The target is the SMC-Scp complex subunit ScpB from Actinomycetes.

Target sequence: MSESTQAPRSSRLDRLLGLTSTTQPGQAGTSATEPLFEQGSLSAVPDTQLRAAAEAVLIVADEPVTTAALAEALGIEEDETEALLESLAAEYEGRGPDGEGTAAPRGFVLRRAAGGWRLASAPLFHDLVERFVIGGATSRLSQAALETLAVIAYRQPVTRGRVAAVRGVNVDGVVRTLHARGLIEEAGQEPSGAYLYRTTREFLEFLGLDSLDELPPLAPYLPDASALAEIDDEAGERAADTTHRRSHA

Starting binder: MSKKKEKILKELEKIIKKFGKEMKKIKEKHGIEGDDVNSDEMDEKDAFNFLGLKIFSEEAEDMIDEILSQ

Structure prediction before any mutation:
Amino acid sequence: MSESTQAPRSSRLDRLLGLTSTTQPGQAGTSATEPLFEQGSLSAVPDTQLRAAAEAVLIVADEPVTTAALAEALGIEEDETEALLESLAAEYEGRGPDGEGTAAPRGFVLRRAAGGWRLASAPLFHDLVERFVIGGATSRLSQAALETLAVIAYRQPVTRGRVAAVRGVNVDGVVRTLHARGLIEEAGQEPSGAYLYRTTREFLEFLGLDSLDELPPLAPYLPDASALAEIDDEAGERAADTTHRRSHA
Amino acid sequence: MSKKKEKILKELEKIIKKFGKEMKKIKEKHGIEGDDVNSDEMDEKDAFNFLGLKIFSEEAEDMIDEILSQ
């Protein structure tokens, strides 16, 4: 188990401070001098609808949504957005706005993933959801899903855009299916903001493998060369350079 | 330069040949002759391995084509 330096960044402390983030003096001064473009959009929704608007964005998002992106969409400050998200997460776990656990937990949770926020099915219902996603009787993936899964397995950590480029087709539906079955997960972000995907422990179980090292040795043009001695022919050890010089148009 | 390119091309061709050989073994194991592999006839591990070999072999071929077009 890796210990992240973000462990103390638990949202609980920020929830206690959420009441102060909307009262900063800058609001009084800036609104008098410079109106922003944001007026008249969905982000101009009354404060009483901000929770519903956040939910609307979160439910359509296929990847984790950063606090900054949601704040921009809602037209509020990032501190306000963080407090809103923490409050929603507590609500979905059955805790009221004050943190008491008197409400029924939802069938979904809002959690941090790869530097953003993501709706996911509640862990309590994992087996039910898995059976529903695979249609009850069969665990067999389609050919399109297996092809996409193979690209992720050998290129991980890899963005959805790069997977689509290798596949030559849109992969959104297949990625959603692979994610819902727990075979892939978000593993971070590139500096561009694009999420990276990797395979999971469930992927290894799906194929009956003990580790990724048991996959066929495709590493010749992926710098996973520790598994392939033949690529270590000495002259021209620029295989990673060669792949970086390729441009897909 | 061109010596580097020749070495890279040779390595890519070696990879394509190796992958094609492994793909052929999987097809023979399941009695399949065509290019359109019916993955429903294979166990999922063999289908995954076959499709992975196919996709990356095609990517290697694309790399060769790009290098030769320079």

All structures and binding effects here are computed predictions, not measurements.

## Mutant 1

Problem: Binder Phe19 touches target Leu218 and Tyr221, Phe48 fills a hydrophobic target pocket, and Ile55 meets target Glu147 and Val151. What do Phe19Met, Phe48Met and Ile55Lys do?

Solution: Predicted binding is about unchanged, so the starting design remains the parent. In a shifted pose, Met19 keeps only target Tyr221, and Lys55 moves to target Val166 and Arg167. Met48 retains target Leu149, Ala150, Phe203 and Leu207, suggesting that a flexible hydrophobic chain can partly replace the ring.

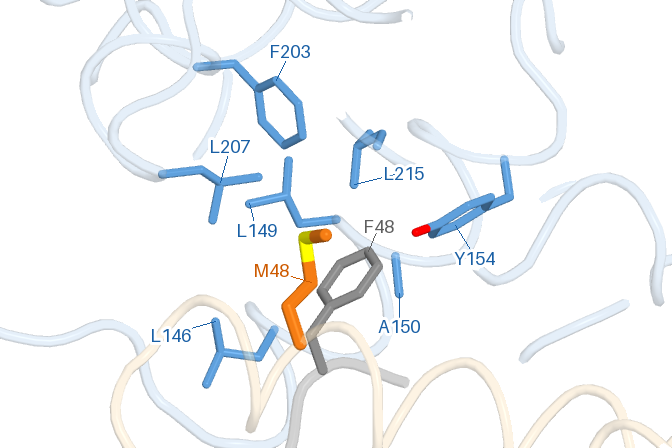
Phe48Met among target Leu149, Phe203 and Leu207, with the old side chain gray, the new orange and target residues blue. These views use one predicted model apiece and draw its polar contacts as dashes; the description keeps to bonds found in a majority of the models.

## Mutant 2

Problem: Phe56, on the binder's second helix, lies against target Val151, Tyr154, Arg155 and Leu218. How does Phe56Glu fare?

Solution: It brings a large predicted loss and is dropped. The binder shifts, and Glu56 reaches only target Leu218. A carboxylate probably cannot replace the ring's broad nonpolar contact.

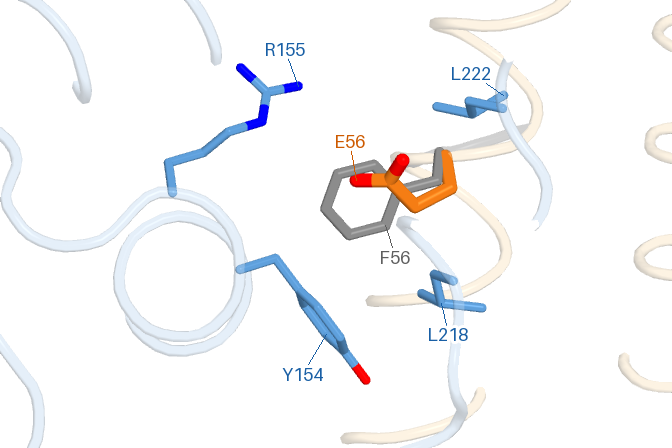
Phe56Glu near target Tyr154, Arg155 and Leu218, with the parent laid onto the new pose.

## Mutant 3

Problem: Binder Glu41 and Asp62 have no lasting target contacts, while Phe56 sits in the interface. What follows from Glu41Asp, Phe56Asn and Asp62Val?

Solution: The mutant is far inferior by the score and is discarded. It cannot be placed reliably on the target. Losing the ring is the likeliest cause, given mutant 2, though the other edits may contribute.

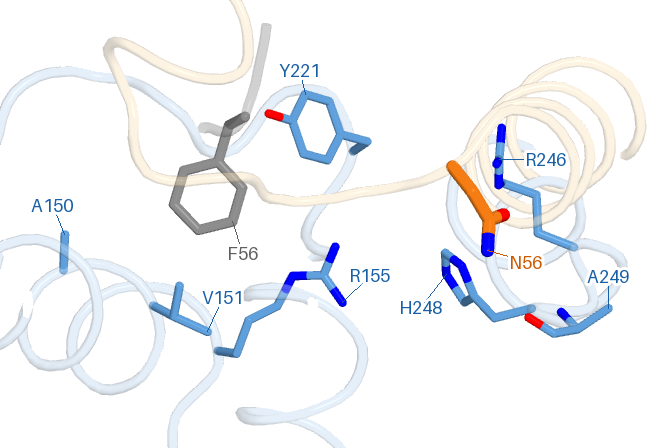
Phe56Asn laid onto the parent's pose, near target Val151, Arg155 and Tyr221.

## Mutant 4

Problem: In the binder's loop, Ser39 makes a backbone hydrogen bond to target Arg140, which Asp43 grazes. Leu12, on the binder's first helix, has no regular partner. What comes of Leu12Ala, Ser39Val and Asp43Thr?

Solution: They are predicted to improve binding, making this mutant the parent. Val39 keeps the backbone bond and adds contact with target Gln143, while a shift brings binder Ile15 against target Leu222. The added packing may help, but no edit can be credited alone.

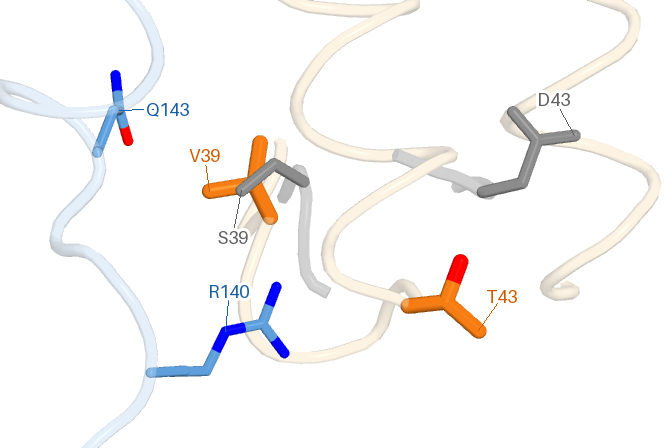
Ser39Val and Asp43Thr beside target Arg140 and Gln143.

## Mutant 5

Problem: Binder Phe19 touches target Leu218, Val39 engages target Arg140 and Gln143, and Asn49 meets target Pro216. How do Phe19Leu, Val39Asp and Asn49Thr compare?

Solution: The predicted loss is large, and the parent stays. As the pose changes, Leu19 moves to target Tyr221, while Thr49 keeps its contact. Asp39 only grazes target Arg140, and binder Asp40 loses its salt bridge to that arginine. Loosening of the loop is a plausible cause, though the edits are not separated.

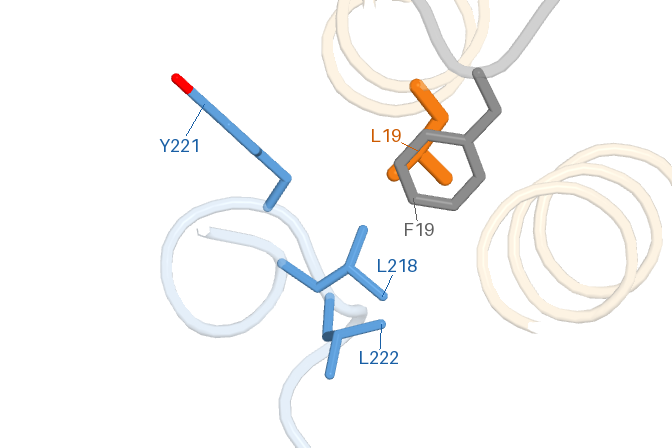
Phe19Leu near target Leu218, Tyr221 and Leu222.

## Mutant 6

Problem: Binder Phe48 nestles among target Leu149, Ala150, Ala153, Tyr154, Phe203 and Leu207. What does Phe48Ile do?

Solution: It is predicted to impair binding and is set aside. In a shifted pose, Ile48 gains target Leu146 but loses Ala153, Tyr154 and Phe203. The short, branched chain probably reaches less deeply than phenylalanine or methionine, both of which touch target Phe203.

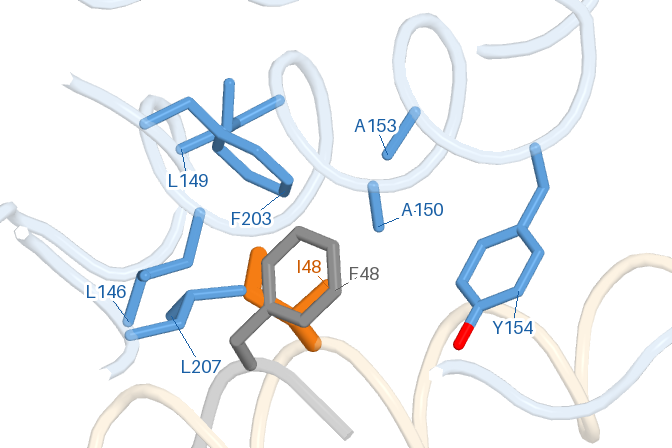
Phe48Ile among target Leu146, Ala153, Tyr154 and Phe203.

## Mutant 7

Problem: Met42, in the binder's loop, makes a backbone hydrogen bond to target Arg140. What happens with Met42Lys?

Solution: By the score it is far inferior, so the parent stands. No dependable bound arrangement emerges, leaving no contacts to explain the result. A positive charge near target Arg140 might be unfavorable, or the loop may need a hydrophobic residue here.

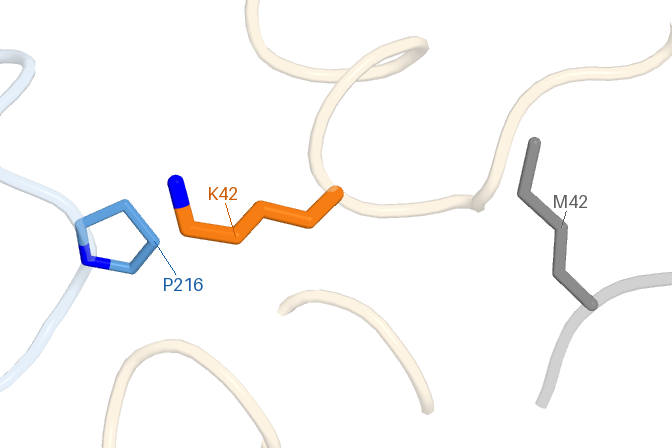
Met42Lys laid onto the parent's pose, with target Pro216.

## Mutant 8

Problem: Asp40, in the same binder loop, forms a salt bridge with target Arg140. What is the effect of Asp40Asn?

Solution: There is a predicted gain, and the edit is carried forward. A hydrogen bond replaces the salt bridge. The neutral amide may cost less to remove from water, or ease repulsion within this acidic loop, while still holding the arginine.

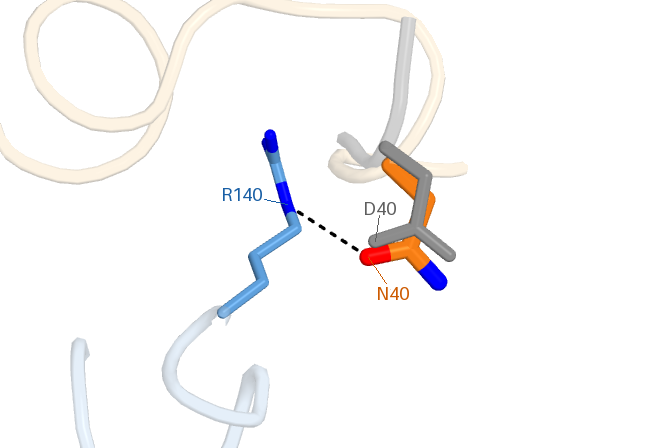
Asp40Asn beside target Arg140.

## Mutant 9

Problem: On the binder's second helix, Met63 touches target Leu222 and Pro223, Asp65 has no stable partner, and Glu66 lies near the like-charged target Asp232. What about Met63Leu, Asp65Glu and Glu66Ser?

Solution: The score is about level, and the edits are not kept. Leu63 meets target Leu222 and Leu228, and Ser66 removes the like-charge pairing, but binder Ile8 loses target Ile231. These changes may offset one another.

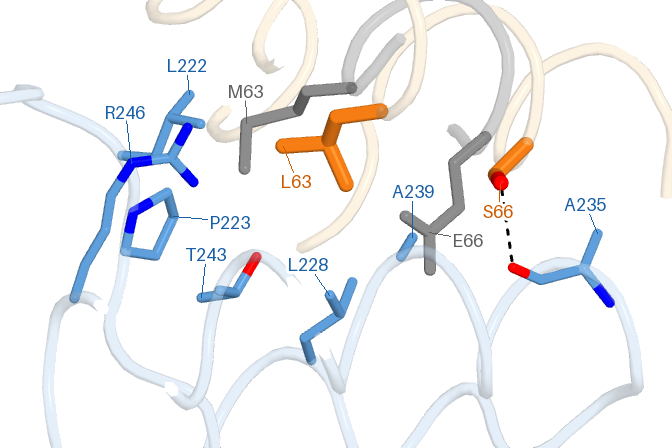
Met63Leu and Glu66Ser with target Leu222, Pro223 and Leu228.

## Mutant 10

Problem: Lys5, early in the binder's first helix, rests against target Ile231. How does Lys5Gln fare?

Solution: Predicted binding hardly moves, and the parent remains. Gln5 loses the contact, while binder Lys45 gains a hydrogen bond to the backbone of target Leu207. The lost contact seems minor or compensated.

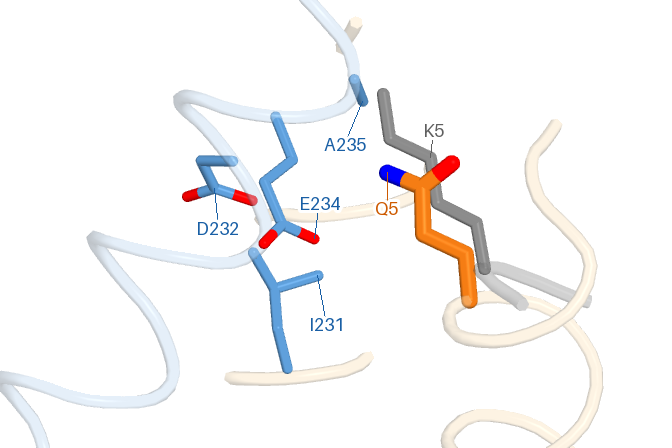
Lys5Gln near target Ile231 and Glu234.

## Mutant 11

Problem: Binder Glu44 touches target Arg140 and Phe206 and hydrogen-bonds to the backbone of target Leu141. Binder Leu51 meets target Gln143, Leu146 and Glu147, and Phe56 meets target Tyr154, Arg155 and Leu218. What do Glu44Asp, Leu51Val and Phe56Tyr yield?

Solution: They yield a predicted loss and are dropped. Asp44 forms a salt bridge with target Arg140 but loses the backbone bond, and binder Asn40 loses its hydrogen bond too. Val51 no longer reaches target Gln143. The two shortened chains may outweigh Tyr56's new hydrogen bond to target Arg155.

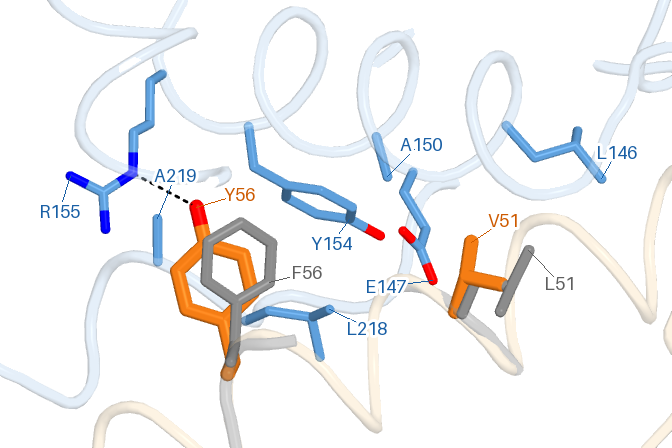
Phe56Tyr and Leu51Val with target Leu146, Glu147, Tyr154 and Arg155.

## Mutant 12

Problem: Binder Lys4 grazes target Ile231. Binder Val39 and Asn40 hydrogen-bond to target Arg140, with Val39 also touching target Gln143. What follows from Lys4Asn, Val39Trp and Asn40Gln?

Solution: The mutant is inferior by the score and is not retained. Asn4 meets target Ala235 and Trp39 hydrogen-bonds to target Gln143, but both bonds to Arg140 disappear. The larger residues may keep the loop from seating against the arginine.

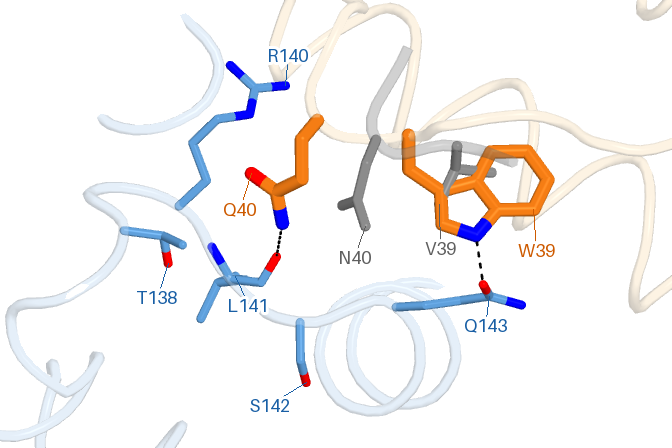
Val39Trp and Asn40Gln near target Arg140 and Gln143.

## Mutant 13

Problem: Glu58, on the binder's second helix, makes no persistent target contact. What does Glu58Gln do?

Solution: It is roughly neutral by the score, so the parent stays. Gln58 also finds no partner, which probably explains why the charge matters little.

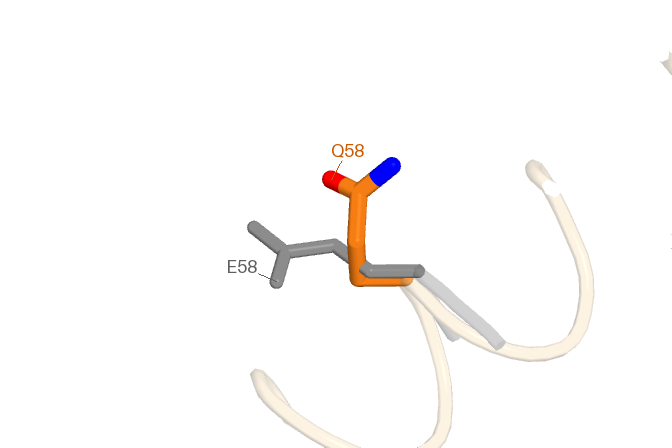
Glu58Gln, with no target residue close enough to draw.

## Mutant 14

Problem: Binder Gly52 skims target Ala150 and Leu218, Ile55 touches target Glu147 and Val151, and the terminal Gln70 hydrogen-bonds to target Asp232. How do Gly52Ala, Ile55Val and Gln70Lys compare?

Solution: Together they give a predicted gain, and this mutant becomes the parent. Ala52 meets target Tyr154, Val55 keeps only target Glu147, and Lys70 forms a salt bridge with target Asp232. The first helix adds contacts with target Tyr221, Pro223 and Ala227, though some others lapse. Alanine may fill a gap and steady its helix, and the charge pair may help, but their shares are unknown.

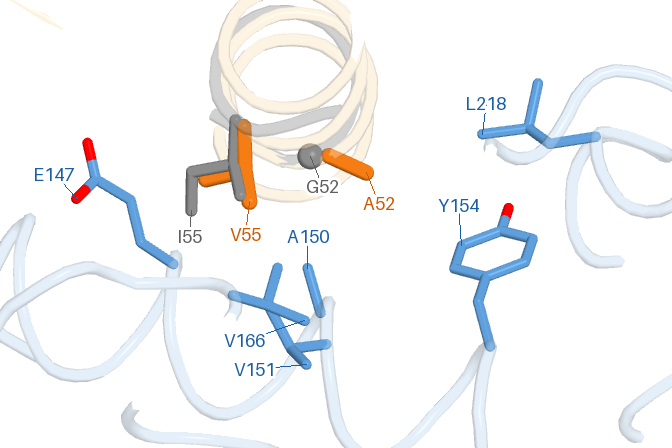
Ile55Val and Gly52Ala near target Glu147, Val151 and Tyr154.

## Mutant 15

Problem: Binder Ala12 has no lasting target contact. What happens when Ala12Leu restores the starting residue?

Solution: Little change is predicted, and alanine stays. Leu12 brushes target Pro223 as binder Ile15 loses it. This suggests that the loop edits mattered more than position 12 in mutant 4.

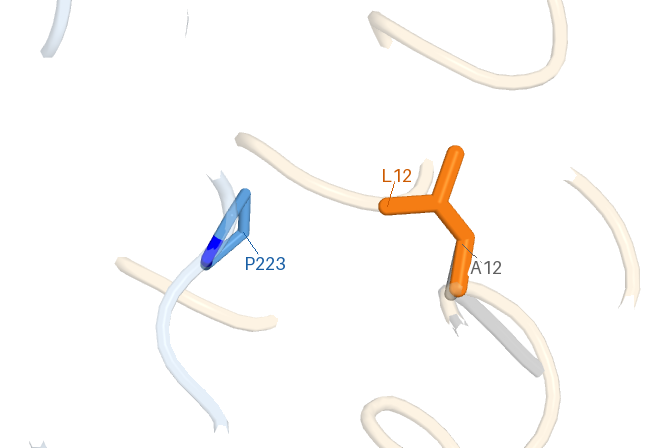
Ala12Leu beside target Pro223.

## Mutant 16

Problem: Binder Met42 still bonds through its backbone to target Arg140. How does Met42Phe fare?

Solution: It roughly ties with the parent by the score and is not adopted. The backbone bond survives, although binder Glu44 loses its bond to target Leu141. The position apparently accepts another hydrophobic residue more readily than lysine.

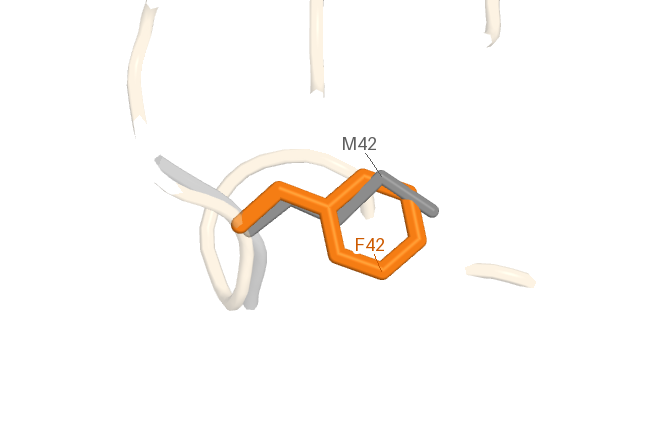
Met42Phe, with no target residue near enough to show.

## Mutant 17

Problem: Met23, on the binder's first helix, has no regular target partner. What comes of Met23Arg?

Solution: Predicted binding stays similar, and the parent is kept. Arg23 likewise makes no lasting contact, probably explaining the tolerance. Binder Glu44 loses its bond to target Leu141 and Phe56 leaves target Arg155, without evident cost.

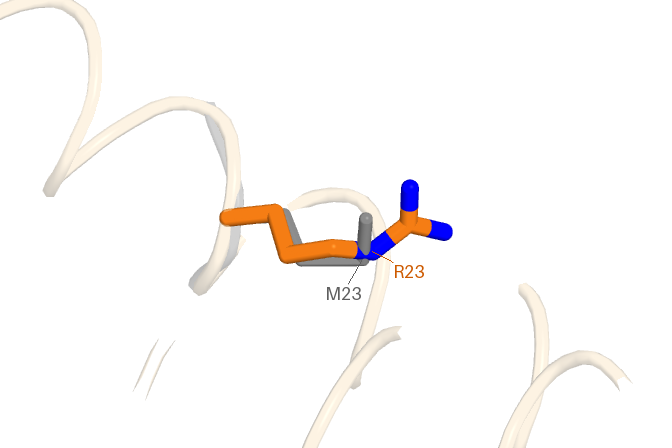
Met23Arg, with no target residue within drawing range.

## Mutant 18

Problem: Binder Glu58 still lacks a stable target contact. What does Glu58Gln do in the current parent?

Solution: The score again holds about even, and the edit is left out. Gln58 remains unengaged, while binder Phe48 regains target Ala153, apparently to little effect.

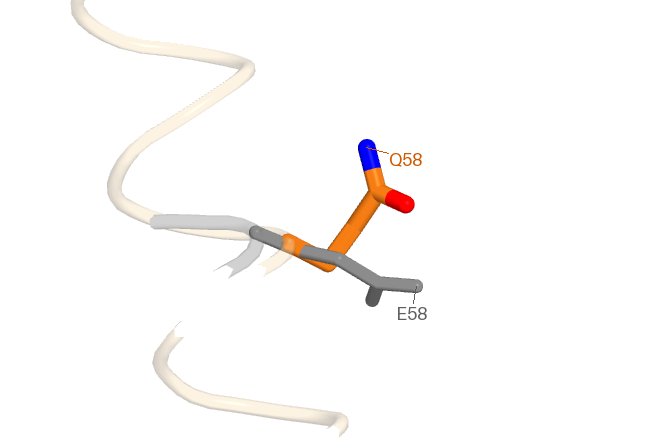
Glu58Gln, with no target residue nearby to display.

## What the predictions favor

The best design is mutant 14, far superior to the start by the score and with a confidently predicted interface. It carries Leu12Ala, Ser39Val, Asp40Asn, Asp43Thr, Gly52Ala, Ile55Val and Gln70Lys.

Final binder: MSKKKEKILKEAEKIIKKFGKEMKKIKEKHGIEGDDVNVNEMTEKDAFNFLALKVFSEEAEDMIDEILSK

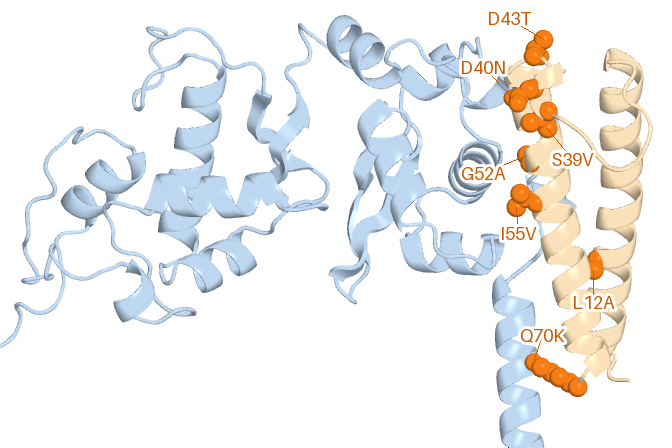
The final complex, with the target pale blue, the binder pale orange and side chains that differ from the start as orange spheres.

The predictions favor large hydrophobic anchors on the binder's second helix: Phe48 in the pocket lined by target Leu149, Phe203 and Leu207, and Phe56 against target Val151, Tyr154 and Arg155. Binder Leu51, Leu53 and the small Ala52 extend this surface, while Ile15 and Phe19 cover the target loop around Tyr221. Complementary charges border it, pairing binder Lys54 with target Glu147, Glu59 with target Arg155 and Arg162, and Lys70 with target Asp232.

Around target Arg140, they favor a compact residue such as valine at binder position 39, asparagine at 40, a hydrophobic residue at 42 and probably glutamate at 44. They argue against isoleucine at 48, nonaromatic polar residues at 56 and lysine at 42. Aspartate or tryptophan at 39 and shorter chains at 44 and 51 also look unfavorable, though that evidence comes only from combined edits.